# Side-chain swaps in a nanobody against a Synechococcus DUF2555 protein

Target, a DUF2555 domain-containing protein from unclassified Synechococcus (possibly a single domain): MSSAGITEEQLARFDEEGVADLARRLEDDDYATPFAGLADWHLLRALAIHRPELTFPYVHLIDQEPFDED

Starting binder, a 124-residue nanobody: QVQLQESGGGLVQAGGSLKLSCTASGLTSSIDIMGWFRQIARKKREFVASISLKDGSTNYLDSVKGRFIISRDDAKNTLYLQMNSLKPEDTAVYYCAAGEKLIIGGGVYYDIYWGQGTQVTVSS

Modelled complex:
Amino acid sequence: MSSAGITEEQLARFDEEGVADLARRLEDDDYATPFAGLADWHLLRALAIHRPELTFPYVHLIDQEPFDED
Amino acid sequence: QVQLQESGGGLVQAGGSLKLSCTASGLTSSIDIMGWFRQIARKKREFVASISLKDGSTNYLDSVKGRFIISRDDAKNTLYLQMNSLKPEDTAVYYCAAGEKLIIGGGVYYDIYWGQGTQVTVSS
């Protein structure tokens, strides 16, 4: 799944609970495919730009690439 | 260039208090949030507290709510963490962090700046 097309409107719909759930999936590596994990990682980075107050608790996920092999 | 320097760590008995300081230099108007993280050996850094530089709103890790207080002294560009009712589980290296939104060319980026850390050890 491509991360293209993430919009400000899409990001504005997130709340604290939604970001916490996104972060938990990324921390737990709870994905059937690496592409799903990468898509969530890109979403978290986009949220950090637009909604830093919501994502600041999870900056450890933003600093690291989600996949070891690249 | 944003630079962050922590101080105030040390050894303290359970139930005691410490106040951490983070002196910041090179802050720009693009810095929109600051906060504290902590790290126990070989674990990922854990969020502790943040304060928005835009509106002053704060956020805390659930396990420290009511015990820790984040604050900022604008005149000294200094961020504080008052830690009360300390427990052995609060033992960690504490890091100051700042988030900055950068606009470079046609791209928008978000960077995190970190201090070097200060050790807090809580003994029983």

The site examined comprised the target's helical residues Glu27, Arg45, Ala48, Ile49, Pro52, Glu53, Phe56, Val59 and His60, and its loop residues Pro57, Ile62 and Asp63. Numbering was sequential along each chain, without an antibody scheme.

All structures and binding effects were predicted computationally, and none was measured. Each variant carried swaps in the binder's variable loops (CDRs) and was compared with the baseline, the best design up to that point. The first baseline was the starting nanobody, which could not be placed reliably on the target.

## 1. Asp32→Ala

The Asp32→Ala variant's predicted affinity decreased. The swap removed a negative charge from CDR1, but neither design had a reliable binding mode, so contacts could not explain the difference.

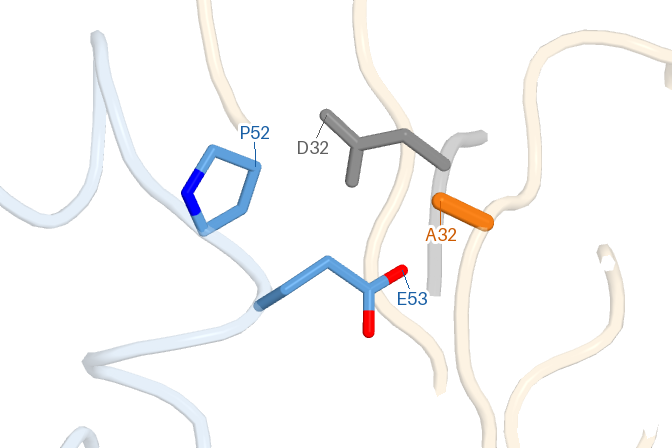
Asp32→Ala near target Pro52 and Glu53, with the old side chain gray, the new one orange and target residues blue. Dashes in these pictures mark polar contacts in a single prediction; the text goes by what most predictions agree on, which may be fewer bonds.

## 2. Lys101→Val and Val108→Pro

With Lys101→Val and Val108→Pro in place, predicted binding was stronger than for the baseline. A defined complex emerged, in which both new CDR3 residues rested against target Ile49. Valine offered that nonpolar side chain an uncharged partner, and proline may have stiffened the loop, although their contributions could not be separated. The pair was carried forward.

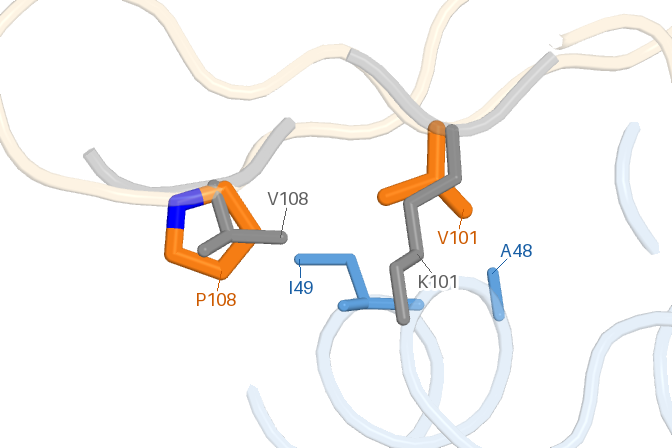
Val108→Pro and Lys101→Val with target Ala48 and Ile49.

## 3. Tyr109→Trp

Incorporating Tyr109→Trp was predicted to reduce affinity sharply. The CDR3 tyrosine had only grazed target Arg45 and Ile49, yet with tryptophan the binding mode became uncertain. The larger ring may have fitted poorly or disturbed the loop.

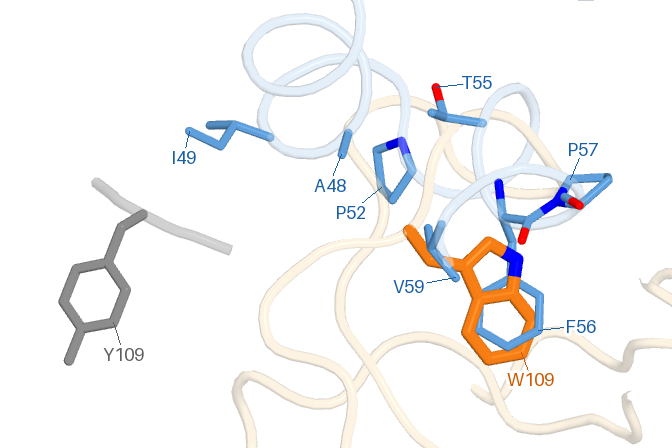
Tyr109→Trp overlaid on the baseline pose, with target residues including Ala48, Ile49 and Phe56.

## 4. Asp55→Lys and Tyr110→Phe

The predicted affinity of the variant with Asp55→Lys and Tyr110→Phe decreased. Asp55 in CDR2 had lain near the like-charged target Glu53, while Tyr110 in CDR3 had nestled against target Ala48, Ile49, Val59 and Ile62. Although reversing the charge might have relieved repulsion, no dependable complex remained. Either the lysine or the loss of the tyrosine hydroxyl could have been responsible.

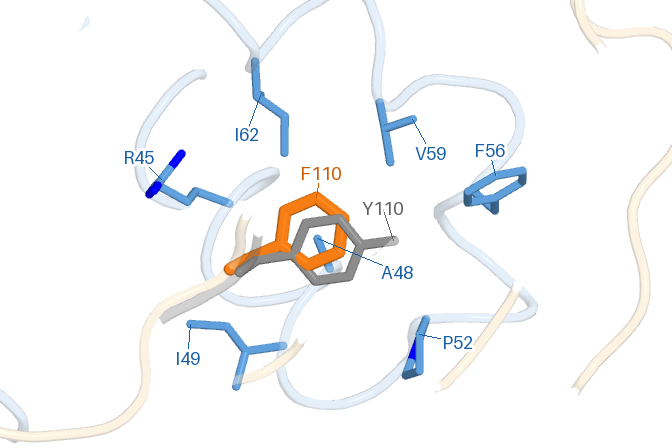
Tyr110→Phe with target residues including Arg45, Ala48, Ile49, Val59 and Ile62.

## 5. Lys54→Tyr

With Lys54→Tyr in place, modelled binding was weaker than for the baseline. The CDR2 lysine had made no persistent contact with the target, and the variant could not be positioned with confidence. No specific lost interaction accounted for this.

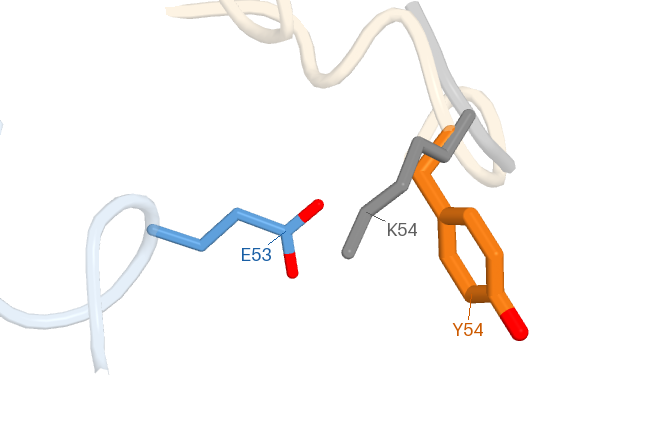
Lys54→Tyr overlaid on the baseline pose near target Glu53.

## 6. Asn59→Phe and Ala98→Glu

Incorporating Asn59→Phe and Ala98→Glu greatly reduced computed affinity. Asn59 in CDR2 had brushed target Pro57, and Ala98 in CDR3 had brushed target Phe56. The variant lacked a reliable placement. Added bulk or a charge beside the nonpolar Phe56 ring were both plausible causes.

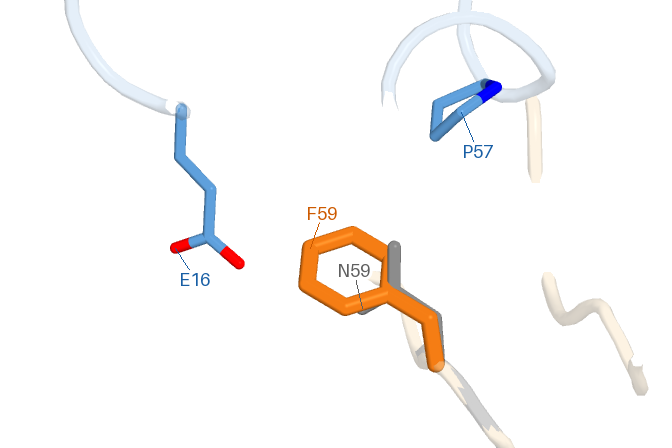
Asn59→Phe overlaid on the baseline pose, with target Glu16 and Pro57.

## 7. Tyr110→Met

The Tyr110→Met variant's predicted affinity fell steeply. Tyrosine had covered target Ala48, Ile49, Val59 and Ile62, whereas methionine left the complex poorly defined. This single swap suggested that hydrophobicity alone was insufficient here, and that the ring, its hydroxyl or both mattered.

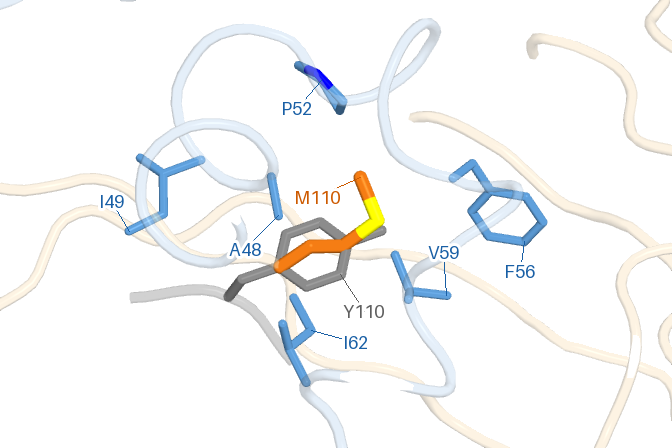
Tyr110→Met overlaid on the baseline pose, with target residues including Ala48, Ile49, Val59 and Ile62.

## 8. Ile33→Met

With Ile33→Met in place, predicted binding was stronger than for the baseline. Isoleucine in CDR1 had contacted target Glu53 and Phe56, and methionine kept both while adding Pro52. Its longer, unbranched chain probably followed this surface more closely.

Binder Asp32 and Tyr110 also reached target Pro52, and binder Tyr109 settled against target Arg45, although binder Phe47 lost contact with target Phe56. Met33 was carried forward.

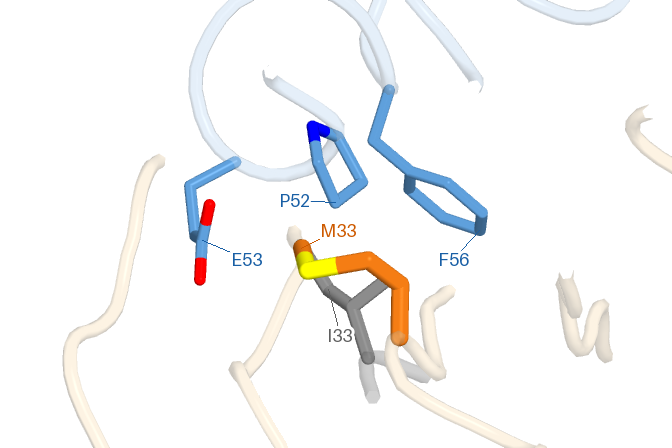
Ile33→Met with target Pro52, Glu53 and Phe56.

## 9. Asp32→Glu and Met33→Leu

Incorporating Asp32→Glu and Met33→Leu left predicted affinity essentially unaltered. Leucine preserved methionine's contacts with target Pro52, Glu53 and Phe56, but Glu32 lost aspartate's contact with Pro52. Elsewhere, binder Phe47 and Ile112 engaged target Phe56 and Asp63, respectively, while binder Tyr109 and Tyr110 released target Arg45 and Pro52. These shifts may have offset one another, and the baseline was kept.

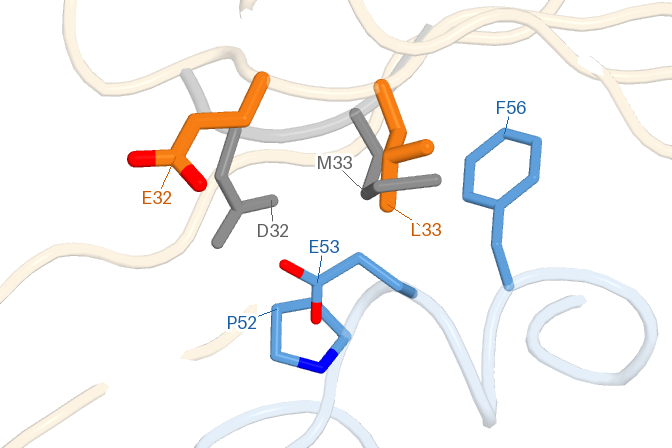
Met33→Leu and Asp32→Glu with target Pro52, Glu53 and Phe56.

## 10. Gly99→Leu

The Gly99→Leu variant's predicted affinity increased. Glycine in CDR3 had made only marginal contact with target Phe56, whereas leucine lay against both Pro52 and Phe56, probably filling vacant space beside their nonpolar rings.

Binder Tyr110 gave up target Ala48 and Pro52 to lie against target Arg45 and hydrogen-bond with it. Binder Tyr109 lost its packing with that arginine, and binder Phe47 regained target Phe56. This variant became the baseline.

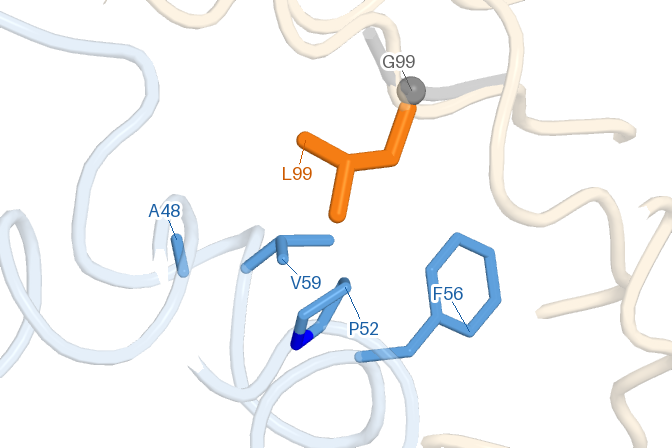
Gly99→Leu with target Ala48, Pro52, Phe56 and Val59.

## 11. Asp32→Ala and Leu102→Phe

With Asp32→Ala and Leu102→Phe in place, modelled binding was stronger than for the baseline. Alanine retained aspartate's contact with target Pro52, while neither CDR3 residue at 102 touched the target consistently. Binder Lys44 gained contact with target Glu27. Binder Asp55 no longer lay close to target Glu53, and binder Ser52 stopped packing against it.

Reduced charge repulsion may have helped. However, Asp32→Ala alone had lowered predicted affinity in the starting design, so its effect depended on context or the gain came from Phe102. Both swaps were carried forward.

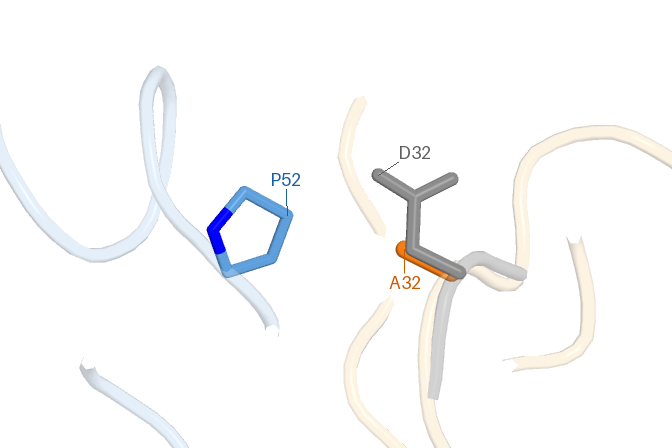
Asp32→Ala beside target Pro52.

## 12. Met33→Ile and Pro108→Val

Incorporating Met33→Ile and Pro108→Val was predicted to reduce affinity substantially. Met33 had spanned target Pro52, Glu53 and Phe56, and Pro108 had met target Ile49. Restoring both starting residues left no trustworthy binding mode. This agreed with the earlier advantage of methionine but did not isolate the role of proline.

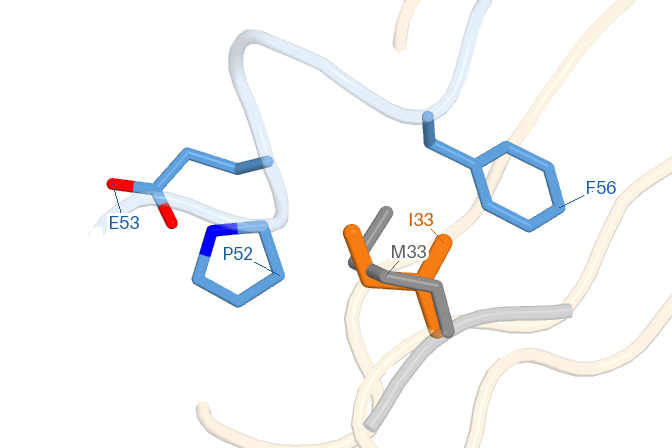
Met33→Ile with target Pro52, Glu53 and Phe56.

## 13. Gly35→Asn and Tyr109→Lys

The predicted affinity of the variant with Gly35→Asn and Tyr109→Lys dropped markedly. Gly35 in CDR1 had skimmed target Phe56, and Tyr109 had skimmed target Ile49. The new complex was unresolved. Asparagine may have crowded the phenylalanine, or lysine may have brought an unsuitable charge near target Ile49 and Arg45.

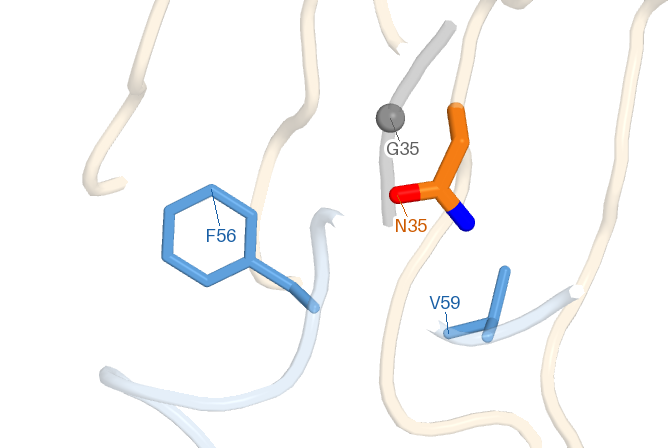
Gly35→Asn with target Phe56 and Val59.

## 14. Met33→Phe and Tyr110→Ile

With Met33→Phe and Tyr110→Ile in place, predicted binding was weaker than for the baseline. Phe33 contacted the same target residues as methionine. Tyr110 had lain against target Arg45, Ile49 and Ile62, hydrogen-bonding to Arg45 and the Ile62 backbone. Isoleucine touched target Arg45, Ala48 and Ile49 and bonded to Arg45 through its backbone, but lost Ile62 entirely.

Binder Ala32 and Leu99 also lost target Pro52, and binder Ser52 lost a hydrogen bond to target Glu53. Both swaps may therefore have contributed.

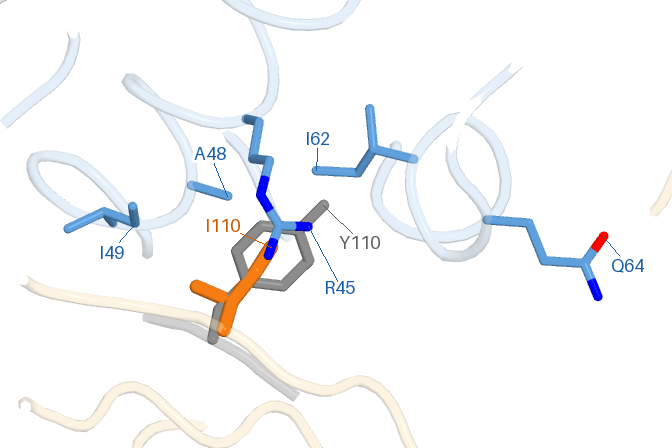
Tyr110→Ile with target Arg45, Ala48, Ile49, Ile62 and Gln64.

## 15. Lys54→Ile and Asp111→Ser

Incorporating Lys54→Ile and Asp111→Ser had little effect on computed affinity. Both residues at 54 only grazed target Glu53, and neither at CDR3 position 111 made a lasting contact. Binder Asp55 again approached the like-charged Glu53. The two removed charges appeared dispensable together, and the baseline was unchanged.

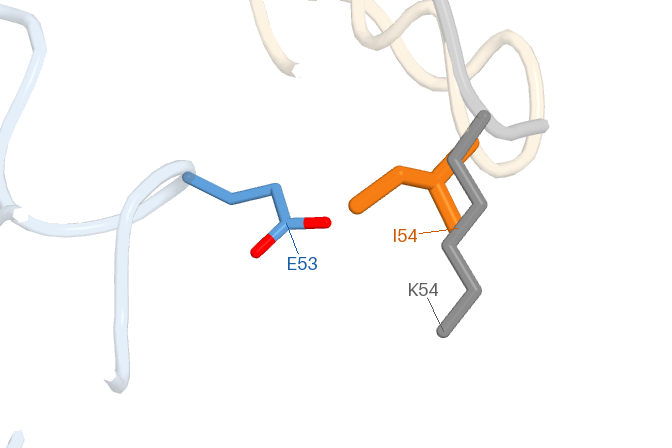
Lys54→Ile near target Glu53.

## 16. Ala32→Phe and Tyr110→Trp

The predicted affinity of the variant with Ala32→Phe and Tyr110→Trp decreased severely. Ala32 had sat against target Pro52, and Tyr110 had bridged target Arg45, Ile49 and Ile62. With both enlarged, the binder could not be located reliably. Crowding at either position, or loss of tyrosine's hydrogen bonds, could have explained this.

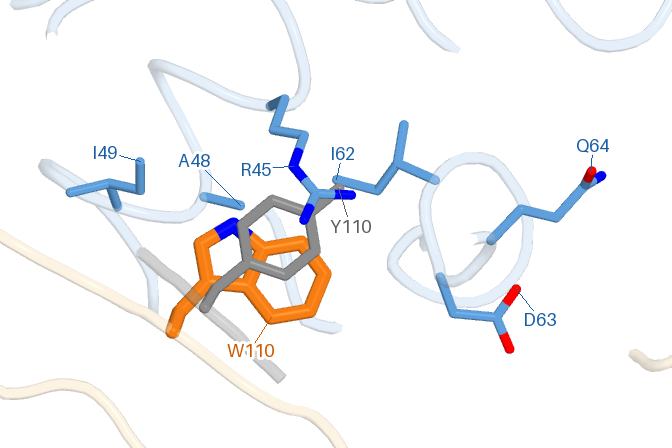
Tyr110→Trp with target residues including Arg45, Ile49 and Ile62.

## 17. Gly35→Leu and Pro108→Lys

With Gly35→Leu and Pro108→Lys in place, modelled binding was far weaker than for the baseline. Glycine's light contact with target Phe56 and proline's packing with target Ile49 gave way to an uncertain binding mode. As with asparagine, position 35 may have lacked room for a side chain, but lysine beside the nonpolar Ile49 was also a possible cause.

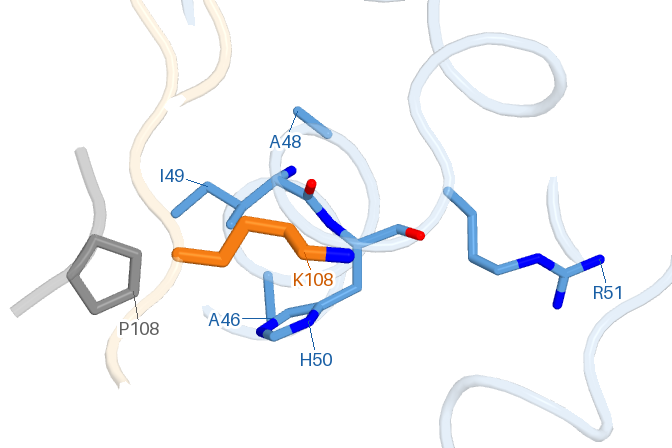
Pro108→Lys overlaid on the baseline pose, with target residues including Ala48, Ile49, His50 and Arg51.

## 18. Ser57→Gly

Incorporating Ser57→Gly did not appreciably alter predicted affinity. Neither residue at this CDR2 position engaged the target steadily, so the hydroxyl probably contributed little. The baseline was retained.

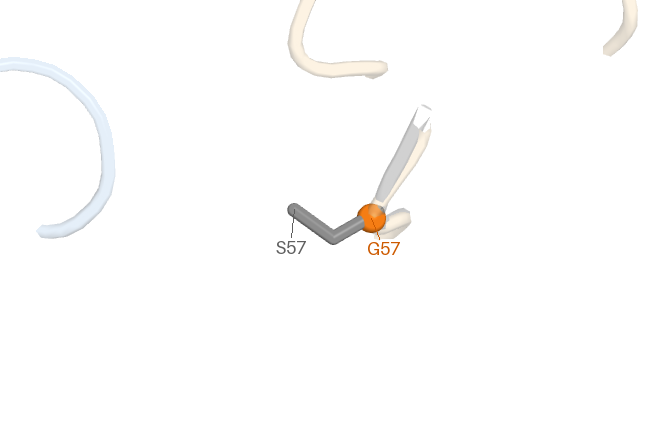
Ser57→Gly, with no target residue close enough to be drawn.

## 19. Leu99→Tyr and Pro108→Tyr

The predicted affinity of the variant with Leu99→Tyr and Pro108→Tyr decreased. Tyr99 kept leucine's contacts with target Pro52 and Phe56 and added a hydrogen bond to the target Ala48 backbone. Tyr108 kept target Ile49 and added His50, while binder Trp114 gained target Val59.

In the framework, however, binder Phe37 lost target Pro57 and His60, and binder Lys44 lost its hydrogen bond to the target Glu27 backbone. The larger rings may have shifted the nanobody, trading framework contacts for local ones. The swaps were not kept.

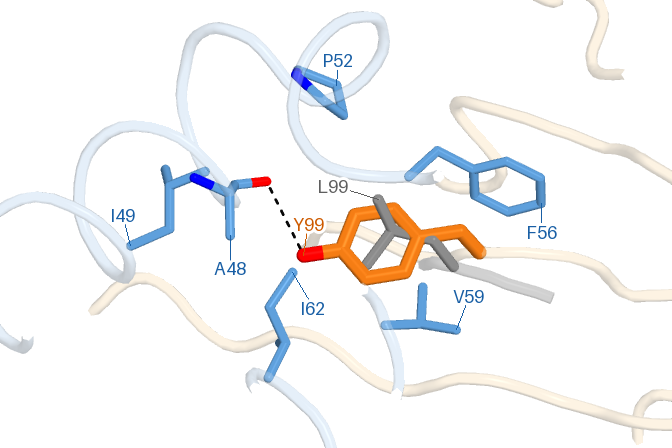
Leu99→Tyr with target residues including Ala48, Pro52 and Phe56.

## Final design and interface preferences

The best design was variant 11, which combined Asp32→Ala, Ile33→Met, Gly99→Leu, Lys101→Val, Leu102→Phe and Val108→Pro. Its predicted binding was far stronger than that of the starting nanobody, although the modelled interface was only moderately certain.

Final sequence: QVQLQESGGGLVQAGGSLKLSCTASGLTSSIAMMGWFRQIARKKREFVASISLKDGSTNYLDSVKGRFIISRDDAKNTLYLQMNSLKPEDTAVYYCAALEVFIIGGGPYYDIYWGQGTQVTVSS

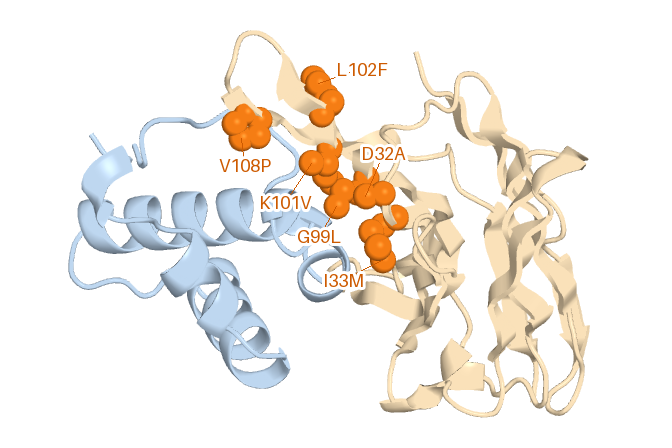
The final complex, with the target pale blue, the binder pale orange and side chains that differ from the start as orange spheres.

The predictions favored nonpolar coverage of target Pro52 and Phe56 by medium-sized side chains. Met33 and Leu99 were each supported by a single swap, and leucine at 33 appeared tolerable. Binder Ala32 adjoined Pro52, while binder Phe37, Phe47 and Ser50 surrounded Phe56. Target Ile49 was covered by the compact pair Val101 and Pro108.

At binder position 110, the models preferred tyrosine, which combined a ring for packing with hydrogen bonds to target Arg45 and the Ile62 backbone. Every variant that replaced it lost predicted affinity, though only methionine was tested alone.

The unedited residues completed the interface. Binder Phe37 reached target Pro57, Val59 and His60, and binder Ile112 met target Val59, Ile62 and Asp63. Hydrogen bonds joined binder Ser52 to target Glu53, binder Trp114 to target Asp63, binder Lys44 to the target Glu27 backbone, and the binder Arg45 backbone to target His60.

The predictions argued against tryptophan at binder position 109 and tyrosine at 54. More tentatively, because the swaps came in pairs, they disfavored a side chain at 35, new charges at 98, 108 or 109, and large rings at 32, 33, 59, 99 or 108. Overall, they favored closely fitting nonpolar side chains that left the Tyr110 and framework contacts intact.